The nanobody covered a patch of strand and the neighboring loop and helix residues on a transposase IS111A/IS1328/IS1533 N-terminal domain-containing protein from a termite gut metagenome. All structures and effects here were computed, not measured.

Target: MKKIIMGMDVSKQSVDVCVIFGDDILLEKQISNTISCIESFLQSFLKKHSFSVSDVLVCAEYTGKYTYPLCPSCRKVGVDLWLEPLRY

Starting nanobody: QVQLQESGGGLVQPGGSLRLSCAASGSSFSRAIVGWYRQAPGKQREPVAISSSGDTAYYAEPVKGRFTISRDNAQNKVYLQMNSLKPEDTAVYYCWLNNYDLGIESWGQGTQVTVSS

Folding the sequences together gives this model.
Amino acid sequence: MKKIIMGMDVSKQSVDVCVIFGDDILLEKQISNTISCIESFLQSFLKKHSFSVSDVLVCAEYTGKYTYPLCPSCRKVGVDLWLEPLRY
Amino acid sequence: QVQLQESGGGLVQPGGSLRLSCAASGSSFSRAIVGWYRQAPGKQREPVAISSSGDTAYYAEPVKGRFTISRDNAQNKVYLQMNSLKPEDTAVYYCWLNNYDLGIESWGQGTQVTVSS
């Protein structure tokens, strides 16, 4: 159902983004781990390709406070977020 | 260098059909996302349909159910079947290719589609 999968590898100061369309990488980018930078990336990506927010799923591992900017950013933009529980 | 050449545009009545073709030279489609964008006069270029190297296709809302993208990787061609055409579909249609692994993004010269009553 989701056509666009955005894998996000979240660190203290940065997020590594890999965007997949079908089986192909559409882009990879490193952005700052802030609400404004994540929102700006999502908004500019959606605008460039005119994807509906309903076509996008953001995926990341839950890593506690470092993932806190991701939720409000995705909520503001309206994309679905899946936080995978960290396995130790 | 990748060159993209569109063909198949023209004048058609509302409700009619056209099939656009795009041929690539200088690169293989096998690992590329390919598709179609369009631009009406005085408007921004907008996506119409894109296809992954596999079977995944995405369609912009205004064309869902009416347009079908397909590709022939062996011949390095991508097609856009446009059915139930409306005056709002009038635009220049551009072929687009993005191969992330090779760092290539390329655009065709465009082909005019005019839908008039």
């Amino acid at each position: 159902m989701k056509k666009i999968i955005m894998g996000m590898d979240v660190s203290k100061q940065s997020v590594d983004v890999c965007v997949i369309f079908g089986d192909d990488i559409l882009l990879e980018k490193q952005i700052s781990n802030t609400i404004s930078c994540i929102e700006s990336f999502l908004q500019s990506f959606l605008k460039k390709h005119s994807f509906s927010v309903s076509d996008v799923l953001v995926c990341a591992e839950y890593t506690g406070k470092y993932t806190y900017p991701l939720c409000p950013s995705c909520r503001k933009v309206g994309v679905d977020l899946w936080l995978e529980p960290l396995r130790y | 260098q990748v060159q993209l050449q569109e063909s198949g545009g023209g004048l058609v009545q509302p409700g009619g059909s056209l099939r656009l073709s795009c041929a690539a030279s200088g690169s293989s489609f096998s690992r590329a996302i390919v598709g179609w964008y369009r631009q009406a006069p005085g408007k921004q270029r907008e996506p119409v349909a894109i296809s992954s190297s596999g079977d995944t296709a995405y369609y912009a809302e205004p064309v869902k159910g009416r347009f079908t993208i397909s590709r022939d990787n062996a011949q390095n061609k991508v097609y856009l079947q446009m059915n139930s055409l409306k005056p709002e579909d009038t635009a220049v249609y551009y072929c687009w290719l993005n191969n992330y692994d090779l760092g290539i993004e390329s655009w065709g010269q465009g082909t005019q589609v005019t839908v008039s009553s």

Numbering is sequential along each chain. At the start, the binder's Ile33 (CDR1) and Ile50, Ser52, Thr56 and Tyr58 (CDR2) gathered around target Phe21. Binder Ser53 hydrogen-bonded to target Asp24, and Tyr100 (CDR3) lay along the target's Ile25 to Glu28 strand.

## Trial 1: I50W + T56V + Y58W

This combination raised predicted affinity and became the current lead. Trp50 kept isoleucine's contacts with target Phe21 and Phe51 and also reached Leu26 and His49, plausibly covering more nonpolar surface. Trp58 retained the hydrogen bond to target Asp55 but lost tyrosine's bonds to the target backbone. Val56 touched only target Gly22, and binder Ser52 and Gly54 gained hydrogen bonds to target Asp23. No mutation could be credited alone.

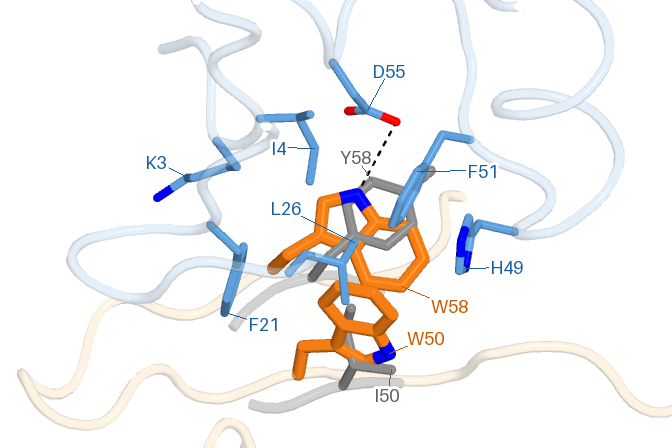
Y58W and I50W near target Phe21, Leu26, Phe51 and Asp55, with old side chains gray, new ones orange and target residues blue. In every panel, a dashed line is a polar contact in that particular model; the discussion ignores those that don't recur across predictions.

## Trial 2: S51D + W58V

The predicted effect of this pair on binding was strongly negative. Val58 still touched target Lys3, Phe21 and Phe51, but valine has no side-chain donor for Asp55, and the bonds to Asp23 vanished too. Binder Asp51, like serine, only grazed target Phe21. Losing the large, hydrogen-bonding ring probably mattered.

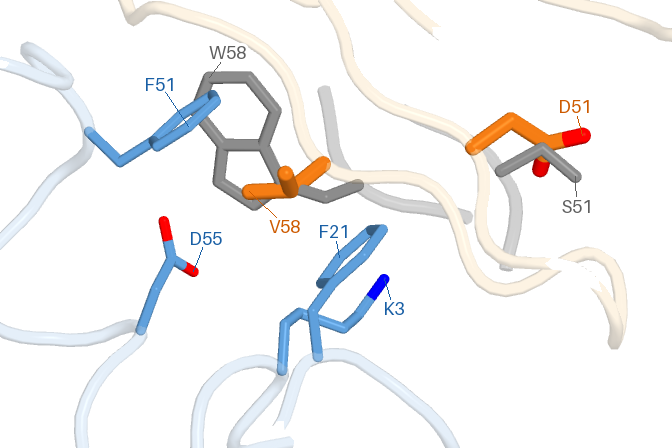
W58V and S51D beside target Lys3, Phe21, Phe51 and Asp55.

## Trial 3: I33V + S51Y + S53G

Against the current lead, these mutations were predicted to leave a much poorer binder. Val33 kept isoleucine's partners, and Tyr51 remained marginal. Gly53 held the backbone bond to target Asp24 but lacked serine's hydroxyl for the second one. Bonds to target Asp23 and Lys3 also disappeared, suggesting a loosened CDR2.

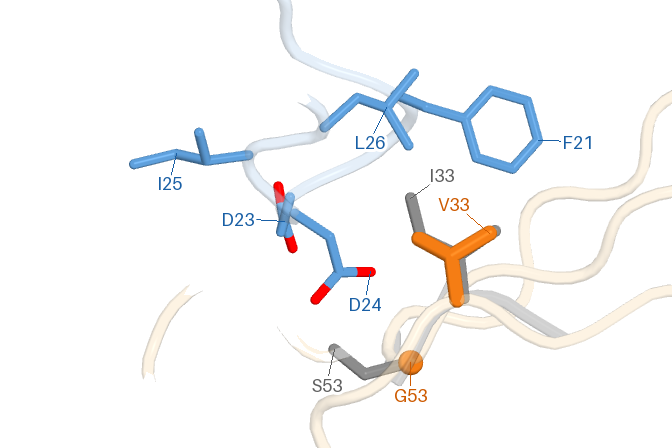
I33V and S53G near target Phe21, Asp24 and Leu26.

## Trial 4: N98F + D101R

The modelled effect of these CDR3 mutations was favorable, and they were carried into the current lead. Asn98 had only brushed target Leu26, whereas Phe98 settled against it, a natural pairing of hydrophobic side chains. Binder Tyr100 now reached Leu26 too. Arg101 skimmed target Ile25, where aspartate had made no stable contact. The bonds to target Asp23 were lost, so they were apparently dispensable.

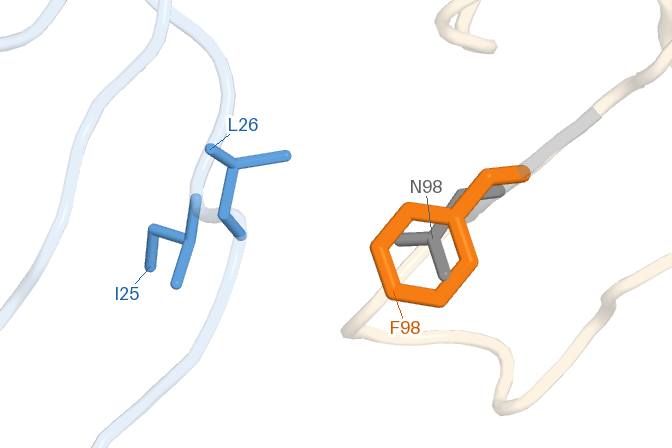
N98F beside target Ile25 and Leu26.

## Trial 5: I33F + S51W + Y100L

Per the model, binding after these mutations moved sharply downward. No reliable pose emerged, leaving no new contacts to inspect. Phenylalanine may have crowded Ile33's place among target Phe21, Asp24 and Leu26, and Leu100 could not reproduce tyrosine's hydrogen bond to target Glu28.

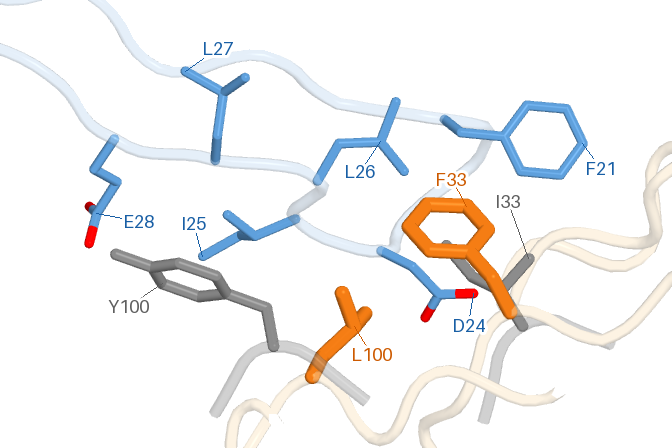
Y100L and I33F laid onto the earlier pose, near target Phe21, Leu26 and Glu28.

## Trial 6: S52V + S53R

With this pair, the predicted complex seemed far more loosely bound. The binder could not be placed with confidence. Its two serines had rested on target Phe21 and bonded to Asp24, respectively. Arginine might seem suited to an aspartate, but it may not replace a short hydroxyl at close range.

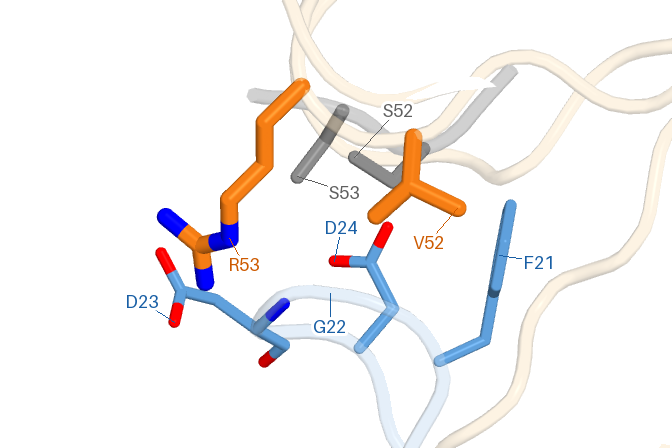
S53R and S52V overlaid on the earlier pose, by target Phe21 and Asp24.

## Trial 7: S52R + S53A + R101Y

These three mutations lowered predicted affinity greatly. Again there was no dependable pose. Ala53 removed the hydroxyl serving target Asp24, and Arg52 put a long, charged chain where serine had met target Phe21. Position 101 had contributed little contact, making CDR2 the likelier culprit.

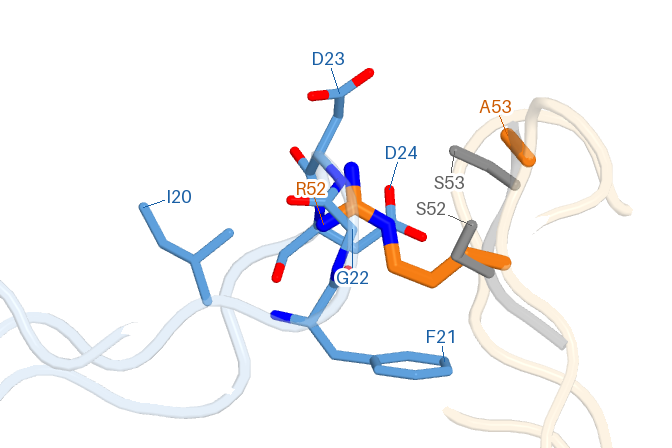
S52R and S53A laid onto the earlier pose, near target Phe21, Asp23 and Asp24.

## Trial 8: S52I + W58I

The computed effect of the two isoleucines was heavily negative. The binder adopted a different pose, with Ile52 against target Leu57 and Trp82, and Ile58 against target Met1. Both had left Phe21, and position 58 no longer bonded to Asp55, so the new hydrophobic contacts seemed a poor trade.

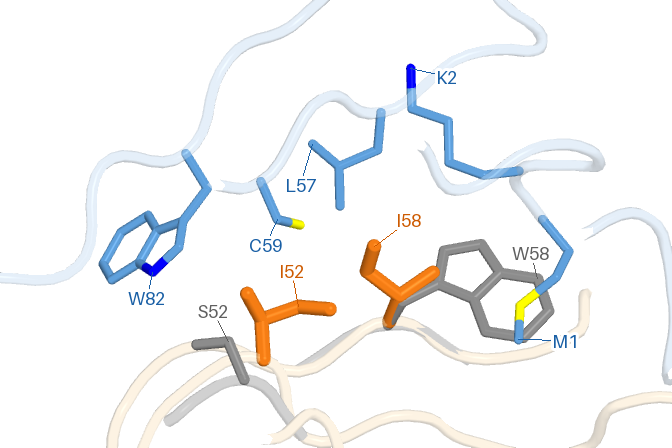
W58I and S52I with the old binder laid onto the new pose, near target Met1, Leu57 and Trp82.

## Trial 9: S52A + R101K

Relative to the current lead, this pair was predicted to give a far weaker binder. Both mutations were conservative, yet no convincing pose remained. Alanine is no bulkier than serine, so crowding against target Phe21 was an unlikely cause. The Ser52 hydroxyl may help shape CDR2, though the contacts did not show this and Lys101 was not tested separately.

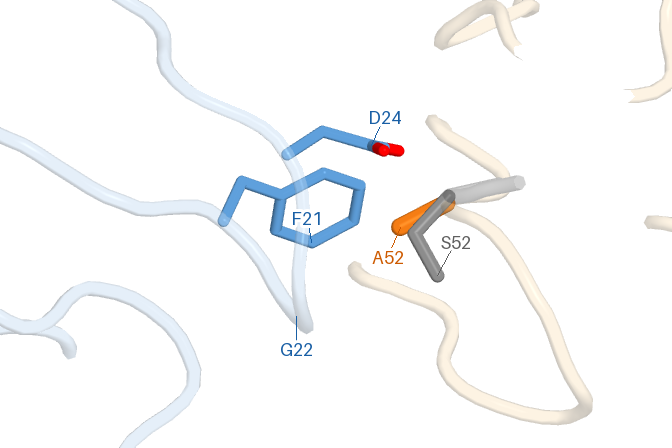
S52A overlaid on the earlier pose, beside target Phe21, Gly22 and Asp24.

## Trial 10: Y100M + R101W

The modelled effect of this pair was very detrimental. Tyr100 had spanned target Ile25, Leu26, Leu27 and Glu28, hydrogen-bonding to the last, while Met100 touched only Asp24. Trp101 found no lasting partner, and binder Trp50 lost target His49. A flexible methionine apparently could not stand in for the flat, hydroxyl-bearing ring.

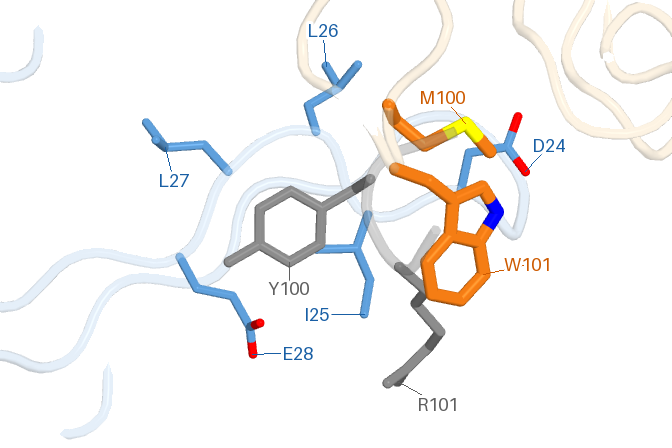
Y100M and R101W along target Asp24 to Glu28.

## Trial 11: S51D + S53G + Y100L

Predicted binding fell steeply with these mutations. The model found no trustworthy pose. Two hydroxyls went at once, the one at binder position 53 for target Asp24 and the one at 100 for Glu28, which may have weakened both CDR2 and CDR3.

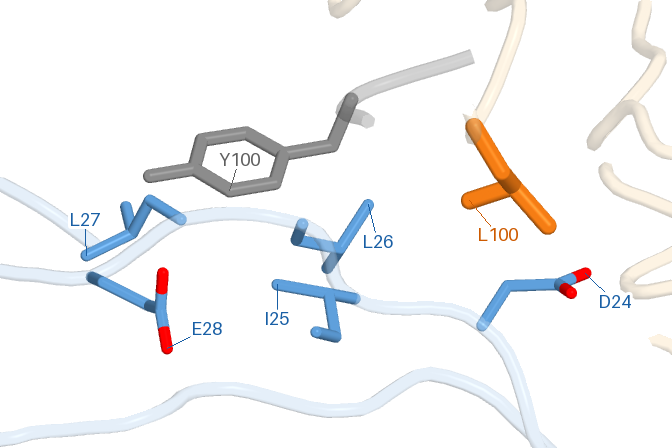
Y100L laid onto the earlier pose, by target Ile25, Leu27 and Glu28.

## Trial 12: S51I + F98V

With these mutations, the modelled complex seemed more loosely bound. Ile51 stayed at the fringe of target Phe21, while Val98 barely reached the target Leu26 that phenylalanine had covered. That suggested position 98 needed reach as well as hydrophobicity.

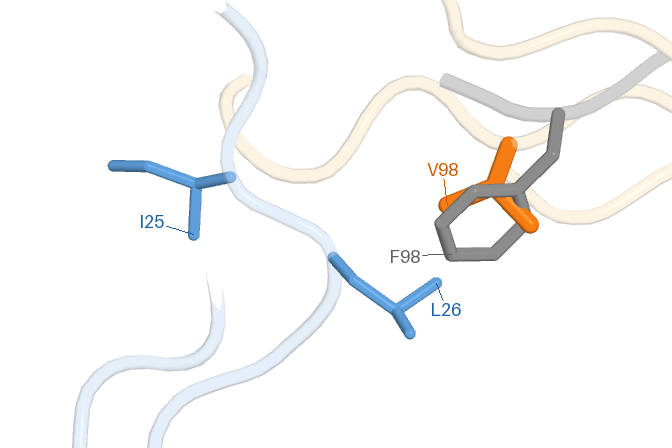
F98V next to target Ile25 and Leu26.

## Trial 13: W50I + S52I

This pair cut predicted affinity severely. No pose could be assigned with confidence. Returning to Ile50 presumably gave up tryptophan's reach to target Leu26 and His49. The starting design had held its pose with that isoleucine, however, which cast more suspicion on replacing binder Ser52.

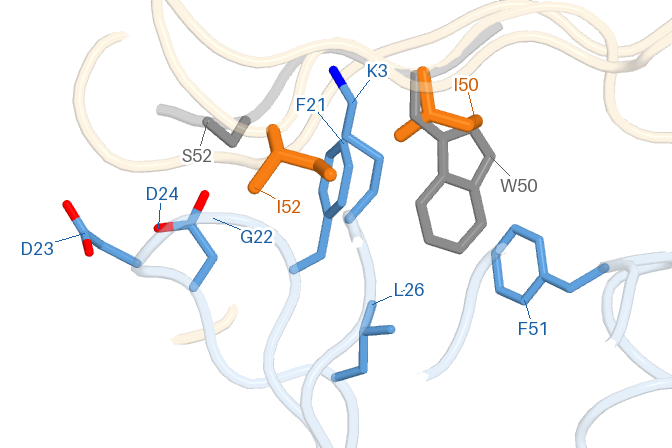
W50I and S52I overlaid on the earlier pose, near target Phe21, Leu26 and Phe51.

## Trial 14: S52F + W58Y

The expected effect of these mutations on binding was strongly negative. The pose was again unresolved. Tyr58 had bonded to target Asp55 in the starting design, so the loss of binder Ser52 beside target Phe21 was the more probable cause.

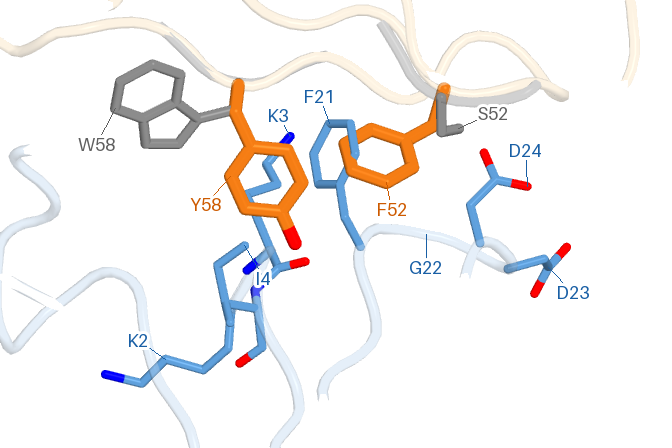
W58Y and S52F laid onto the earlier pose, near target Lys3, Phe21 and Asp24.

## Trial 15: S51P + F98Q + Y100A

Against the current lead, this set was predicted to bind much more poorly. It yielded no credible pose. Gln98 and Ala100 stripped away both rings that had covered target Leu26, along with the bond to Glu28, and Pro51 may also have distorted CDR2.

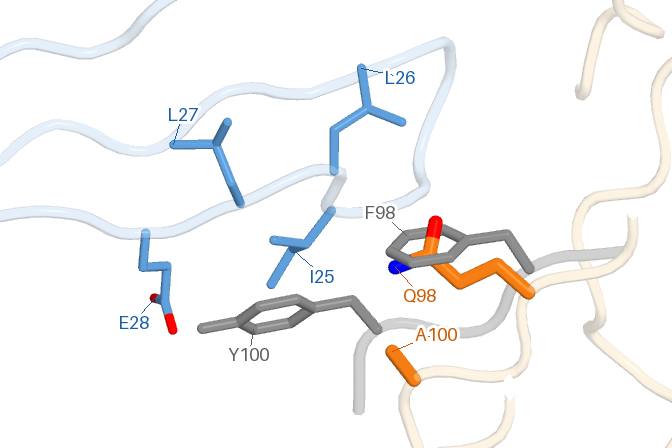
Y100A and F98Q overlaid on the earlier pose, along target Ile25 to Glu28.

## Trial 16: F98M + Y100R

The modelled effect of this pair was detrimental. Arg100 formed a salt bridge with target Glu28 and kept Ile25 and Leu26, but lost Leu27. Met98 made no consistent contact. The salt bridge and a regained bond from binder Gly54 to target Asp23 apparently did not make up for the two rings.

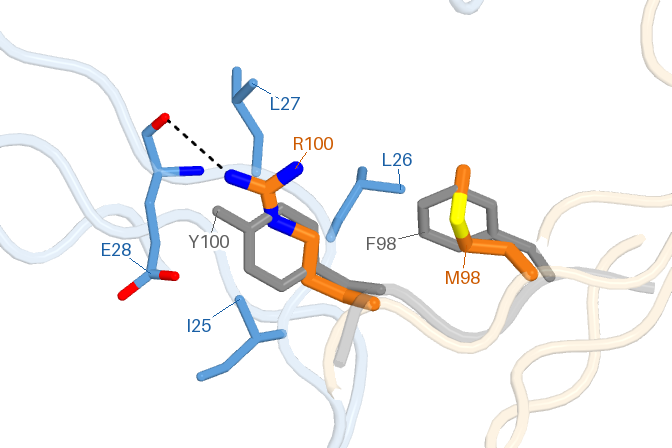
Y100R and F98M beside target Ile25, Leu26, Leu27 and Glu28.

## The final design

The best design came from trial 4 and carried I50W + T56V + Y58W + N98F + D101R. It was predicted to bind far better than the start, with moderate confidence in the interface.

Final nanobody: QVQLQESGGGLVQPGGSLRLSCAASGSSFSRAIVGWYRQAPGKQREPVAWSSSGDVAWYAEPVKGRFTISRDNAQNKVYLQMNSLKPEDTAVYYCWLFNYRLGIESWGQGTQVTVSS

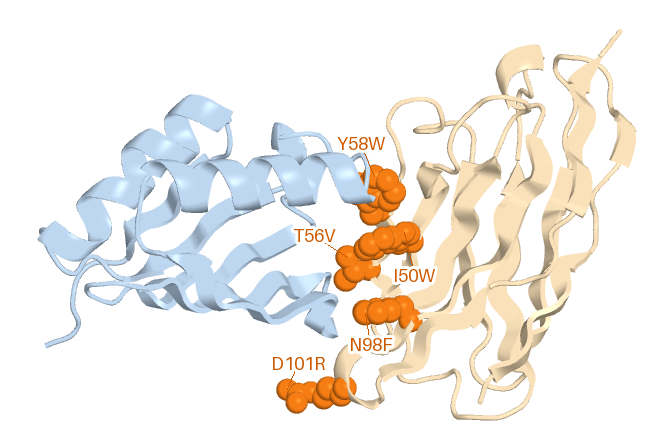
The final complex, with the target pale blue, the binder pale orange and side chains that differ from the start as orange spheres.

Since mutations always came in groups, individual preferences remain inferences. The predictions favored large aromatic side chains over the target's hydrophobic Phe21, Leu26 and Phe51: binder Trp50 spanning all three, Phe98 on Leu26, and Trp58 on Phe21 and Phe51 while bonding to Asp55. They also favored Tyr100 along the strand, bonding to target Glu28, with Ile33 retained, Ser52 against Phe21 and Ser53 bonding to Asp24.

Above all, the predictions argued against replacing binder Ser52, since every variant that did so lost or changed its pose. They also disfavored removing the Ser53 hydroxyl or exchanging the rings at 58, 98 and 100 for non-aromatic side chains. Binder positions 51 and 101 offered little direct contact to build on.